# Nanobody edits at the surface of ribosomal protein uL22

The target was the bacterial large ribosomal subunit protein uL22: MTATAALRHLRMSPRKLRPLCNEVRGKKVGDAVSFLMACRRKAAVPLLKLVRSAVANADRKGGVDVDNLYIRELLCDQGVTMKRWLTRAKGSASPILKRSSHLKVVLDEFTQ

The starting nanobody, numbered sequentially like the target, was: QVQLVESGGGLVQPGGSLRLSCAASGFTLRKVLSSWVRQAPGEGFEWVSSISPSGRTRDGDSAKGRFTTSRDDAKNTLYLQMSNLQPEDTGVYYCATFTFSPDDDGPVSWGQGTQVTVSS

The predicted pose of the binder on its target:
Amino acid sequence: MTATAALRHLRMSPRKLRPLCNEVRGKKVGDAVSFLMACRRKAAVPLLKLVRSAVANADRKGGVDVDNLYIRELLCDQGVTMKRWLTRAKGSASPILKRSSHLKVVLDEFTQ
Amino acid sequence: QVQLVESGGGLVQPGGSLRLSCAASGFTLRKVLSSWVRQAPGEGFEWVSSISPSGRTRDGDSAKGRFTTSRDDAKNTLYLQMSNLQPEDTGVYYCATFTFSPDDDGPVSWGQGTQVTVSS
């Protein structure tokens, strides 16, 4: 049994998300959530929401036990990059890049 | 309204014991993953232990052998029994919950914390 969730067009750089994705990929859901809650970084919030959505989808398919779920895949792809221009005091302009990300998680049941 | 209220902190001598409580309202603890997390002064957060909806516990390295997490479903209350406390256990102890249901609330809820101080 597999369950998935995605979060597209997240206004957060993949650079901030990928380290957390790497830490939790392959973990049991309970372990991943415990790590993300304690790290208290801003990037953990969308990952926790993503995991919650995937668990809800797994529950709809057959009432799975959360203790038996693990993160099989966790993908963080670069989304659209927007440019903003910062006007400086001397009349020059400097570009500001606003990056975005797409997240996808795949949960699977493990056998013991 | 979701609320988590910690209590039971205080000043104890090294080697002492404390039992922390976290009373939950607005939701059922049996339906969430519940955790104890602590923060020493000037330091980051450290995960202490967790209990799953099914009752399976998982302990962090600092908690093994000394701390026991439990849940009373009738009182909707989470407990942390701490024994053999040492000065390095000093800090603010928080209960935190993660809901697996896509309800209106965000996925994580935190209490305000209770202070534990271990000193002579």
């Amino acid at each position: 049994m597999t369950a998935t969730a995605a979060l597209r067009h997240l206004r957060m750089s993949p650079r901030k998300l990928r380290p957390l994705c790497n830490e939790v990929r392959g973990k049991k859901v309970g372990d991943a959530v415990s790590f993300l809650m304690a790290c208290r970084r801003k990037a953990a919030v969308p990952l926790l929401k993503l995991v919650r959505s995937a668990v809800a989808n797994a529950d709809r398919k057959g009432g799975v036990d959360v203790d038996n779920l693990y993160i099989r895949e966790l993908l963080c792809d670069q989304g659209v990059t927007m440019k903003r221009w910062l006007t400086r005091a001397k009349g020059s302009a400097s570009p500001i890049l606003k990056r975005s990300s797409h997240l996808k998680v795949v949960l699977d049941e493990f056998t013991q | 309204q979701v609320q988590l209220v910690e209590s039971g902190g205080g000043l104890v001598q090294p080697g002492g014991s404390l039992r922390l409580s976290c009373a939950a309202s607005g939701f059922t603890l049996r339906k969430v993953l519940s955790s104890w997390v602590r923060q020493a002064p000037g330091e980051g957060f450290e995960w202490v232990s967790s209990i799953s909806p099914s009752g399976r516990t998982r302990d962090g390295d600092s908690a093994k052998g000394r701390f026991t997490t439990s849940r009373d479903d009738a009182k909707n209350t989470l407990y942390l029994q701490m024994s053999n406390l040492q000065p390095e256990d000093t800090g603010v102890y928080y209960c935190a919950t993660f809901t697996f249901s896509p309800d209106d609330d965000g996925p994580v809820s935190w209490g305000q914390g209770t202070q534990v101080t271990v000193s002579s």

Every structure and every change in binding described here was computed by a predictive model, and none was measured.

## The CDR loops and the target's helices

Trial 1 combined L33E in CDR1 with S52F in CDR2 and was predicted to bind far more weakly than the starting design. L33 had rested on target G30, and S52 had hydrogen-bonded to target D67. The variant could not be placed reliably, but a charge at a close nonpolar contact and a ring in place of a hydroxyl were both plausible costs.

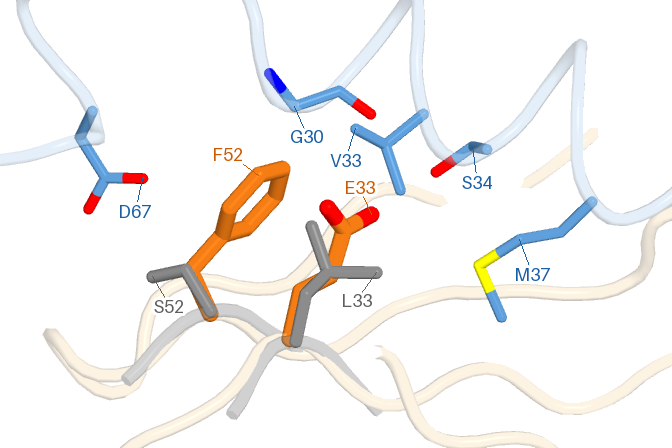
L33E and S52F overlaid on the earlier pose near target G30 and D67, with old side chains gray, new ones orange and target residues blue. Throughout, dashed lines are the polar contacts of just the one model drawn; the text goes by what most predictions agree on, which may be fewer bonds.

Trial 2 made F98G and F100L in CDR3 and ranked far worse than the start. F98 had packed against target V33, M37, L48 and R52, and F100 against target V55 and V66. No dependable pose emerged. Removing both rings probably left this largely hydrophobic surface poorly filled.

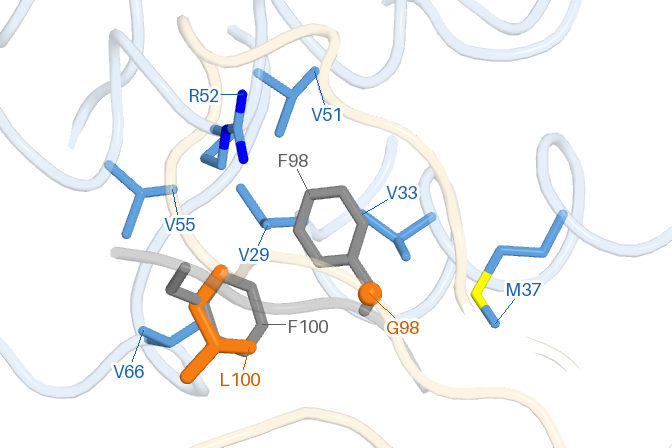
F98G and F100L overlaid on the earlier pose, with target V33, M37, R52, V55 and V66.

Trial 3 paired R58S in CDR2 with S101D in CDR3 and was predicted to bind far more tightly. The salt bridge from R58 to target D31 gave way to a serine hydrogen bond, and framework W47 gained packing on the same aspartate. S101 had only grazed target R52, whereas D101 and binder D104 now made backbone hydrogen bonds to it. Binder P107 lost its contact with target K49. The shorter serine may have made room for W47, and an acidic loop may have suited the arginine, but neither edit was tested alone. Both were carried forward in the running best.

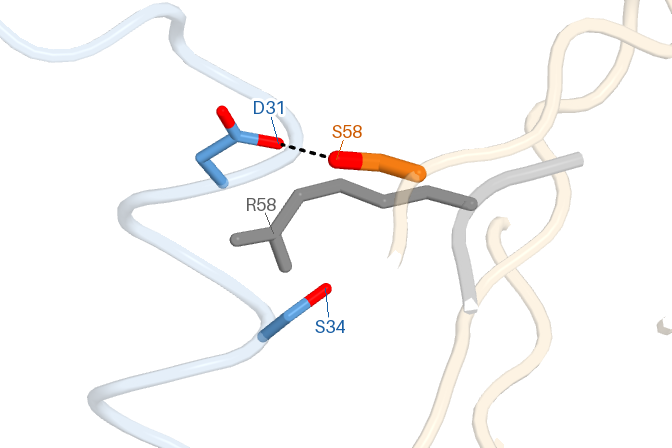
R58S beside target D31 and S34.

## CDR2's polar contacts and the middle of CDR3

Trial 4, S50G with P102D, ranked far worse than the running best. Glycine gave up the hydrogen bond from S50 to target S34, although binder W47 picked one up there. P102 had sat on target A56, while the aspartate merely brushed target R52. Framework F45 also replaced V37 against target A38. Either edit's lost contact could have accounted for the drop.

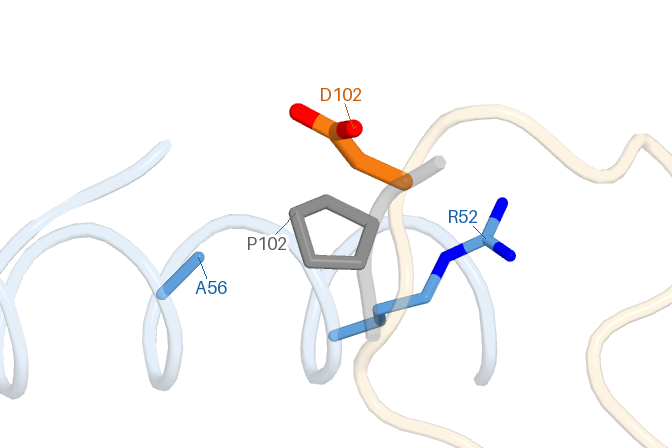
P102D near target R52 and A56.

In trial 5, R56N and F100I were predicted to diminish binding greatly. R56 had lain against target D67, which the shorter asparagine scarcely reached. F100 had covered target V29, V55 and V66; isoleucine kept only V55 of these and met target D59. Binder F98 also lost target M37, and binder D104 lost its bond to target R52. New contacts, including a hydrogen bond from binder S35 to target S34, apparently did not compensate.

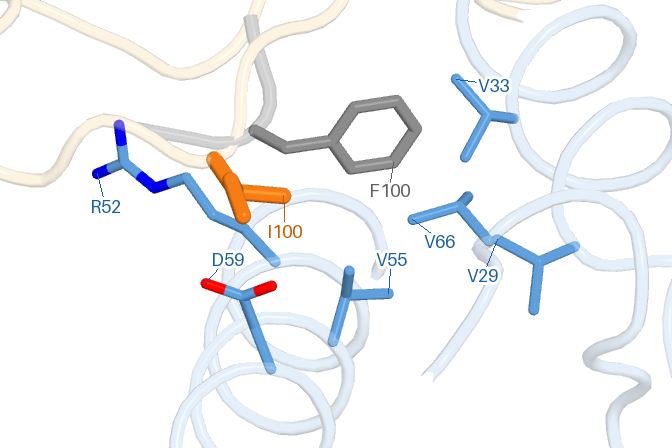
F100I among target V29, V55, D59 and V66.

Trial 6 introduced S52D and D104A and ranked far worse. S52 had bonded to target D67, and D104 had made a backbone bond to target R52. The variant's pose was uncertain, but D52 would have set one carboxylate against another, and alanine removed a negative charge near the target arginine.

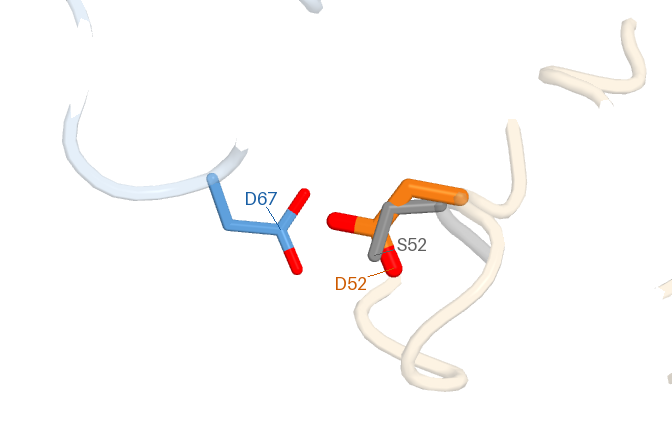
S52D beside target D67.

With S50E and F100L, trial 7 was predicted to bind much more weakly. The model settled on no clear arrangement. Glutamate may have been too long for the spot where S50 bonded to target S34, and leucine may have covered target V29, V55 and V66 less fully than the ring had.

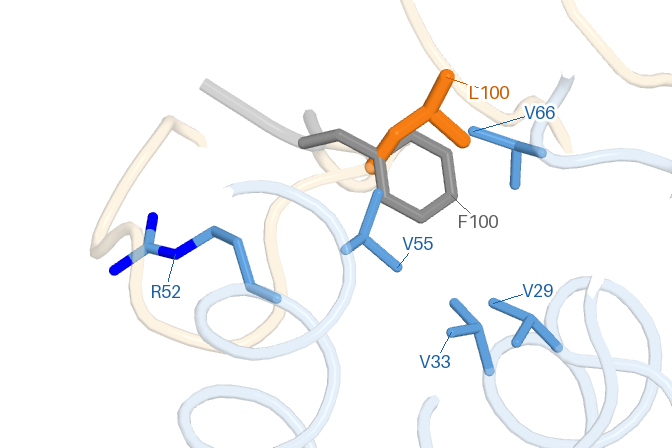
F100L overlaid on the earlier pose, with target V29, V55 and V66.

## Around target G30, S34 and M37

Trial 8 combined L33V, S50Y, S52Q and T97Y across all three CDRs and ranked far worse. L33 had touched target G30, the serines had bonded to target S34 and D67, and T97 had just reached target M37. Crowding at the two serine sites was a reasonable guess, though without a trustworthy pose the cause stayed open.

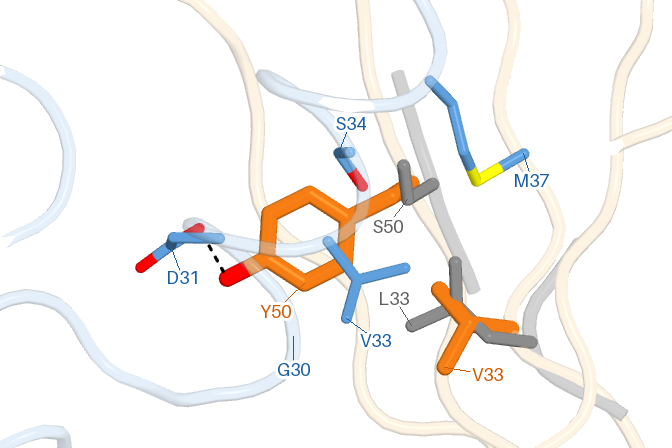
S50Y and L33V near target G30, D31 and S34.

Trial 9 made L33Y and F98Y, which together were predicted to diminish binding sharply. Y33 still lay on target G30. Y98 kept target V33 and M37 but lost L48 and R52, and binder R56 stopped packing on target D67. Binder F100 gained target V33 and R52, and binder S35 bonded to target S34, without rescuing the design. The added hydroxyl at position 98 may have been unwelcome in nonpolar surroundings, though the bulkier Y33 could also have shifted the fit.

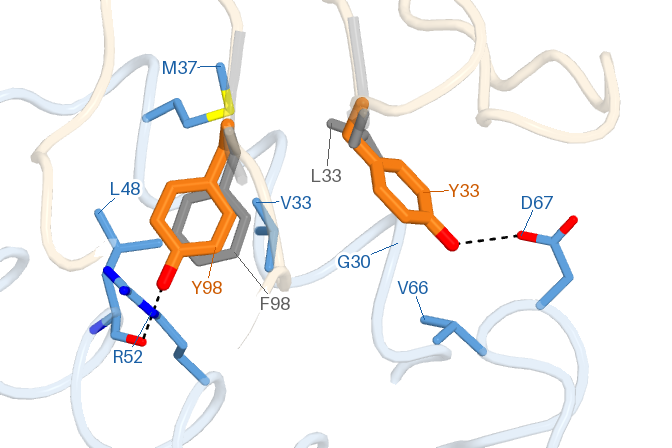
F98Y and L33Y with target G30, V33, M37, L48 and R52.

## CDR3 along the R52 helix

Trial 10 changed CDR3 with A96V, F98L, T99Y and P107R and ranked far worse. A96 and T99 had been marginal contacts of target M37 and R52 respectively, while P107 had packed on R52. No reliable complex was predicted. Leucine offered less surface than the F98 ring, and R107 would have brought positive charge toward target K49 and R52; either might have hurt.

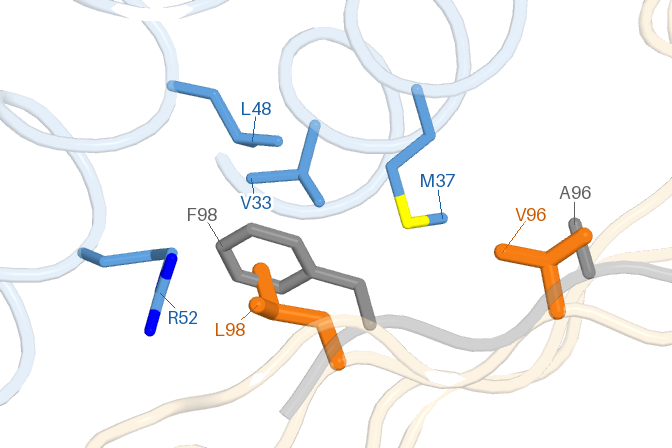
F98L and A96V near target V33, M37, L48 and R52.

Trial 11 combined S54R, T99D, G106D and P107W and was predicted to bind more tightly. In CDR2, the S54 hydrogen bond to target D67 was exchanged for arginine packing and a salt bridge with target D65. D99 made a backbone hydrogen bond to target R52, which threonine had only skimmed. Where proline had packed on R52 alone, W107 spread over target L48, K49 and R52, a sensible fit for an indole against leucine and the aliphatic stems of basic side chains. Position 106 made no lasting contact either way. Binder F100 gained target V33, while binder V108 left target M37. Credit could not be divided, and all four edits entered the running best.

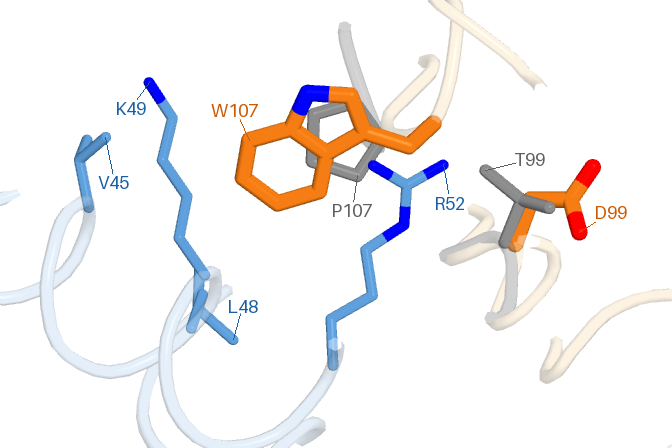
P107W and T99D with target V45, L48, K49 and R52.

Trial 12, T28A with P102I, ranked about level with the new running best and was not kept. Position 28 in CDR1 had no stable contact before or after. Isoleucine preserved the proline's packing on target A56 and added target R52, but the extra contact brought no evident benefit.

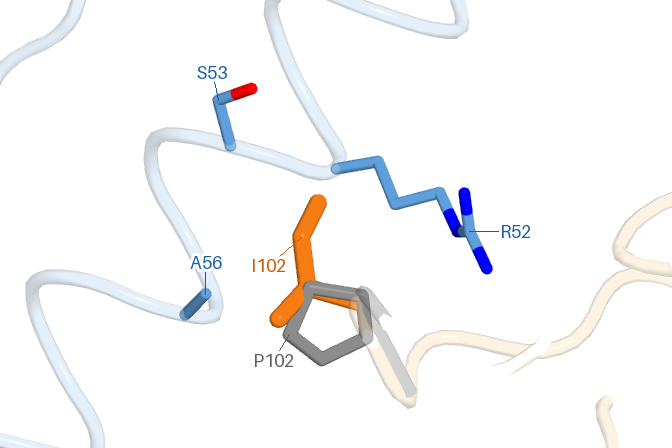
P102I beside target R52, S53 and A56.

## The D67 loop and the edge at A56

Trial 13 made S50H, R56Y, F98I and P102F and was predicted to bind far more weakly. H50 retained the bond to target S34 and added packing on target G30 and D31. Y56 lay on target D67 and Q112 but lacked the arginine's hydrogen bond to the D67 backbone. In CDR3, I98 lost target L48 and R52, F102 lost target A56, and binder D99 and D101 lost their backbone bonds to R52. This suggested that CDR3 had loosened from that helix.

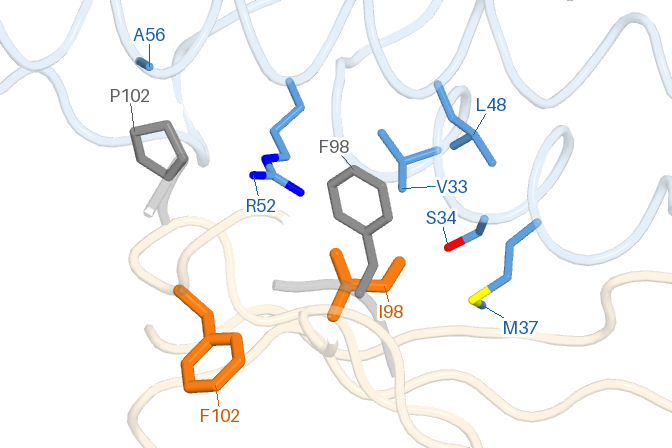
F98I and P102F with target V33, M37, L48, R52 and A56.

Trial 14 brought together S52G, A96P, P102Y and V108L and ranked far worse. P96 and L108 both gained packing on target M37, and Y102 covered target S53 as well as A56. Glycine lost the S52 hydrogen bond to target D67, though binder R54 and G55 made backbone bonds there instead. Binder F100 lost target V33, and framework W110 lost target R40. With gains and losses so mixed, the contacts did not clearly explain the large drop.

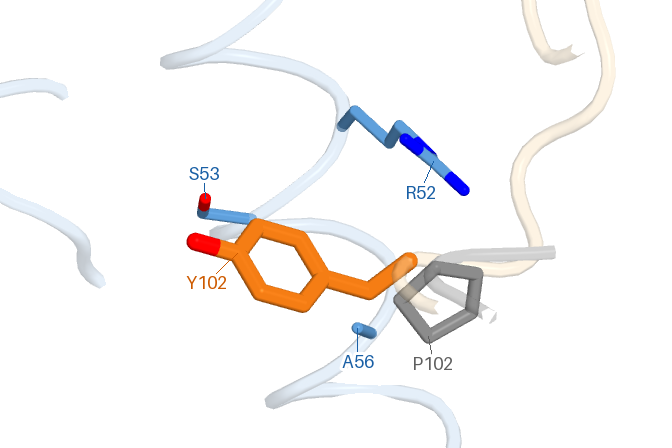
P102Y near target R52, S53 and A56.

In trial 15, P102I and D105K left predicted binding essentially unchanged, and neither was carried forward. Isoleucine again touched target R52 along with A56. Position 105 had no persistent target contact with either side chain, which probably explained why reversing its charge was tolerated.

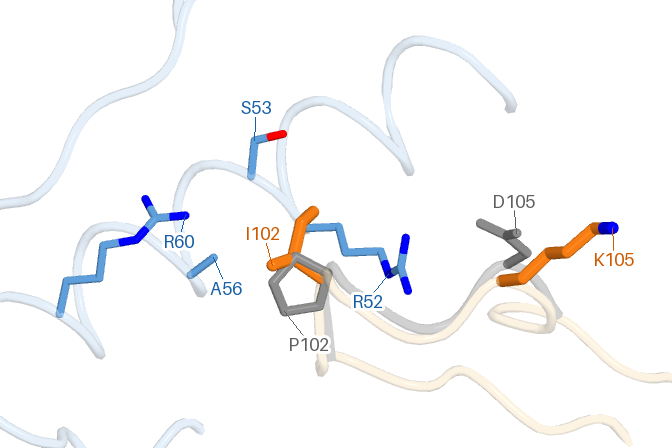
P102I and D105K with target R52, S53, A56 and R60.

Trial 16 combined L33F, S52K, R56I and D103E and was predicted to diminish binding greatly. L33 had packed on target G30, S52 and R56 had both bonded to target D67, and D103 had made no regular contact. The variant could not be positioned with confidence. Lysine might have complemented D67 in charge, but it was perhaps too long for the serine's place, and an isoleucine side chain could not donate the arginine's hydrogen bond.

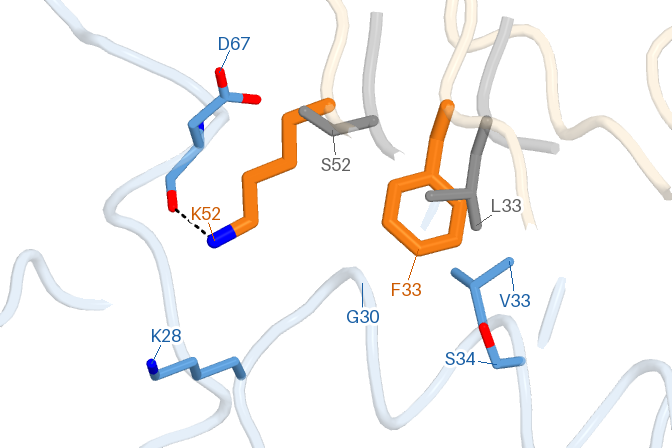
L33F and S52K near target K28, G30 and D67.

## The interface as a whole

The overall best design came from trial 11 and ranked far better than the start, with a confidently predicted interface. It carried R58S, S101D, S54R, T99D, G106D and P107W: QVQLVESGGGLVQPGGSLRLSCAASGFTLRKVLSSWVRQAPGEGFEWVSSISPRGRTSDGDSAKGRFTTSRDDAKNTLYLQMSNLQPEDTGVYYCATFDFDPDDDDWVSWGQGTQVTVSS

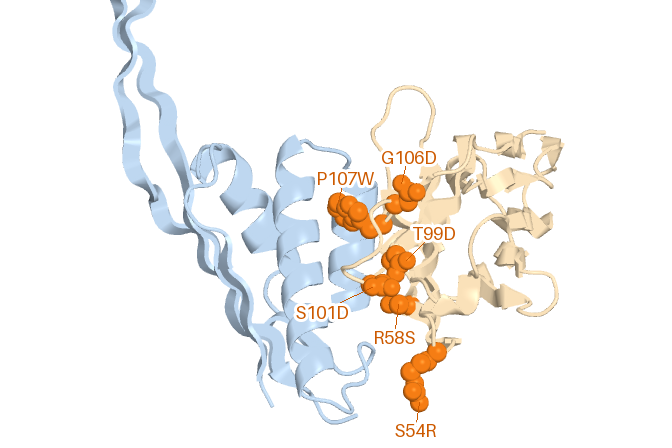
The final complex, with the target pale blue, the binder pale orange and side chains that differ from the start as orange spheres.

The predictions favored an aromatic CDR3 over the target's hydrophobic surface: F98 on target V33, M37, L48 and R52, F100 on target V29, V33, V55 and V66, and W107 on target L48, K49 and R52. They also favored an acidic loop, with binder D99, D101 and D104 making backbone hydrogen bonds to target R52. In CDR2 they preferred small hydroxyl side chains at 50, 52 and 58, facing target S34, D67 and D31, and arginines at 54 and 56, reaching target D65 and D67. Binder L33 remained on target G30, with framework V37, F45, W47 and W110 packing nearby.

Because edits always came in groups, the warnings for individual positions were inferences. Every variant that replaced binder L33, S50, S52, R56, F98 or F100 ranked far worse, even when the substitution was conservative. At binder position 102, proline and isoleucine ranked alike against target A56, while aspartate and aromatic rings appeared only in much poorer designs. Above all, the predictions favored keeping both phenylalanines and avoiding bulk, charge or glycine at serines 50 and 52.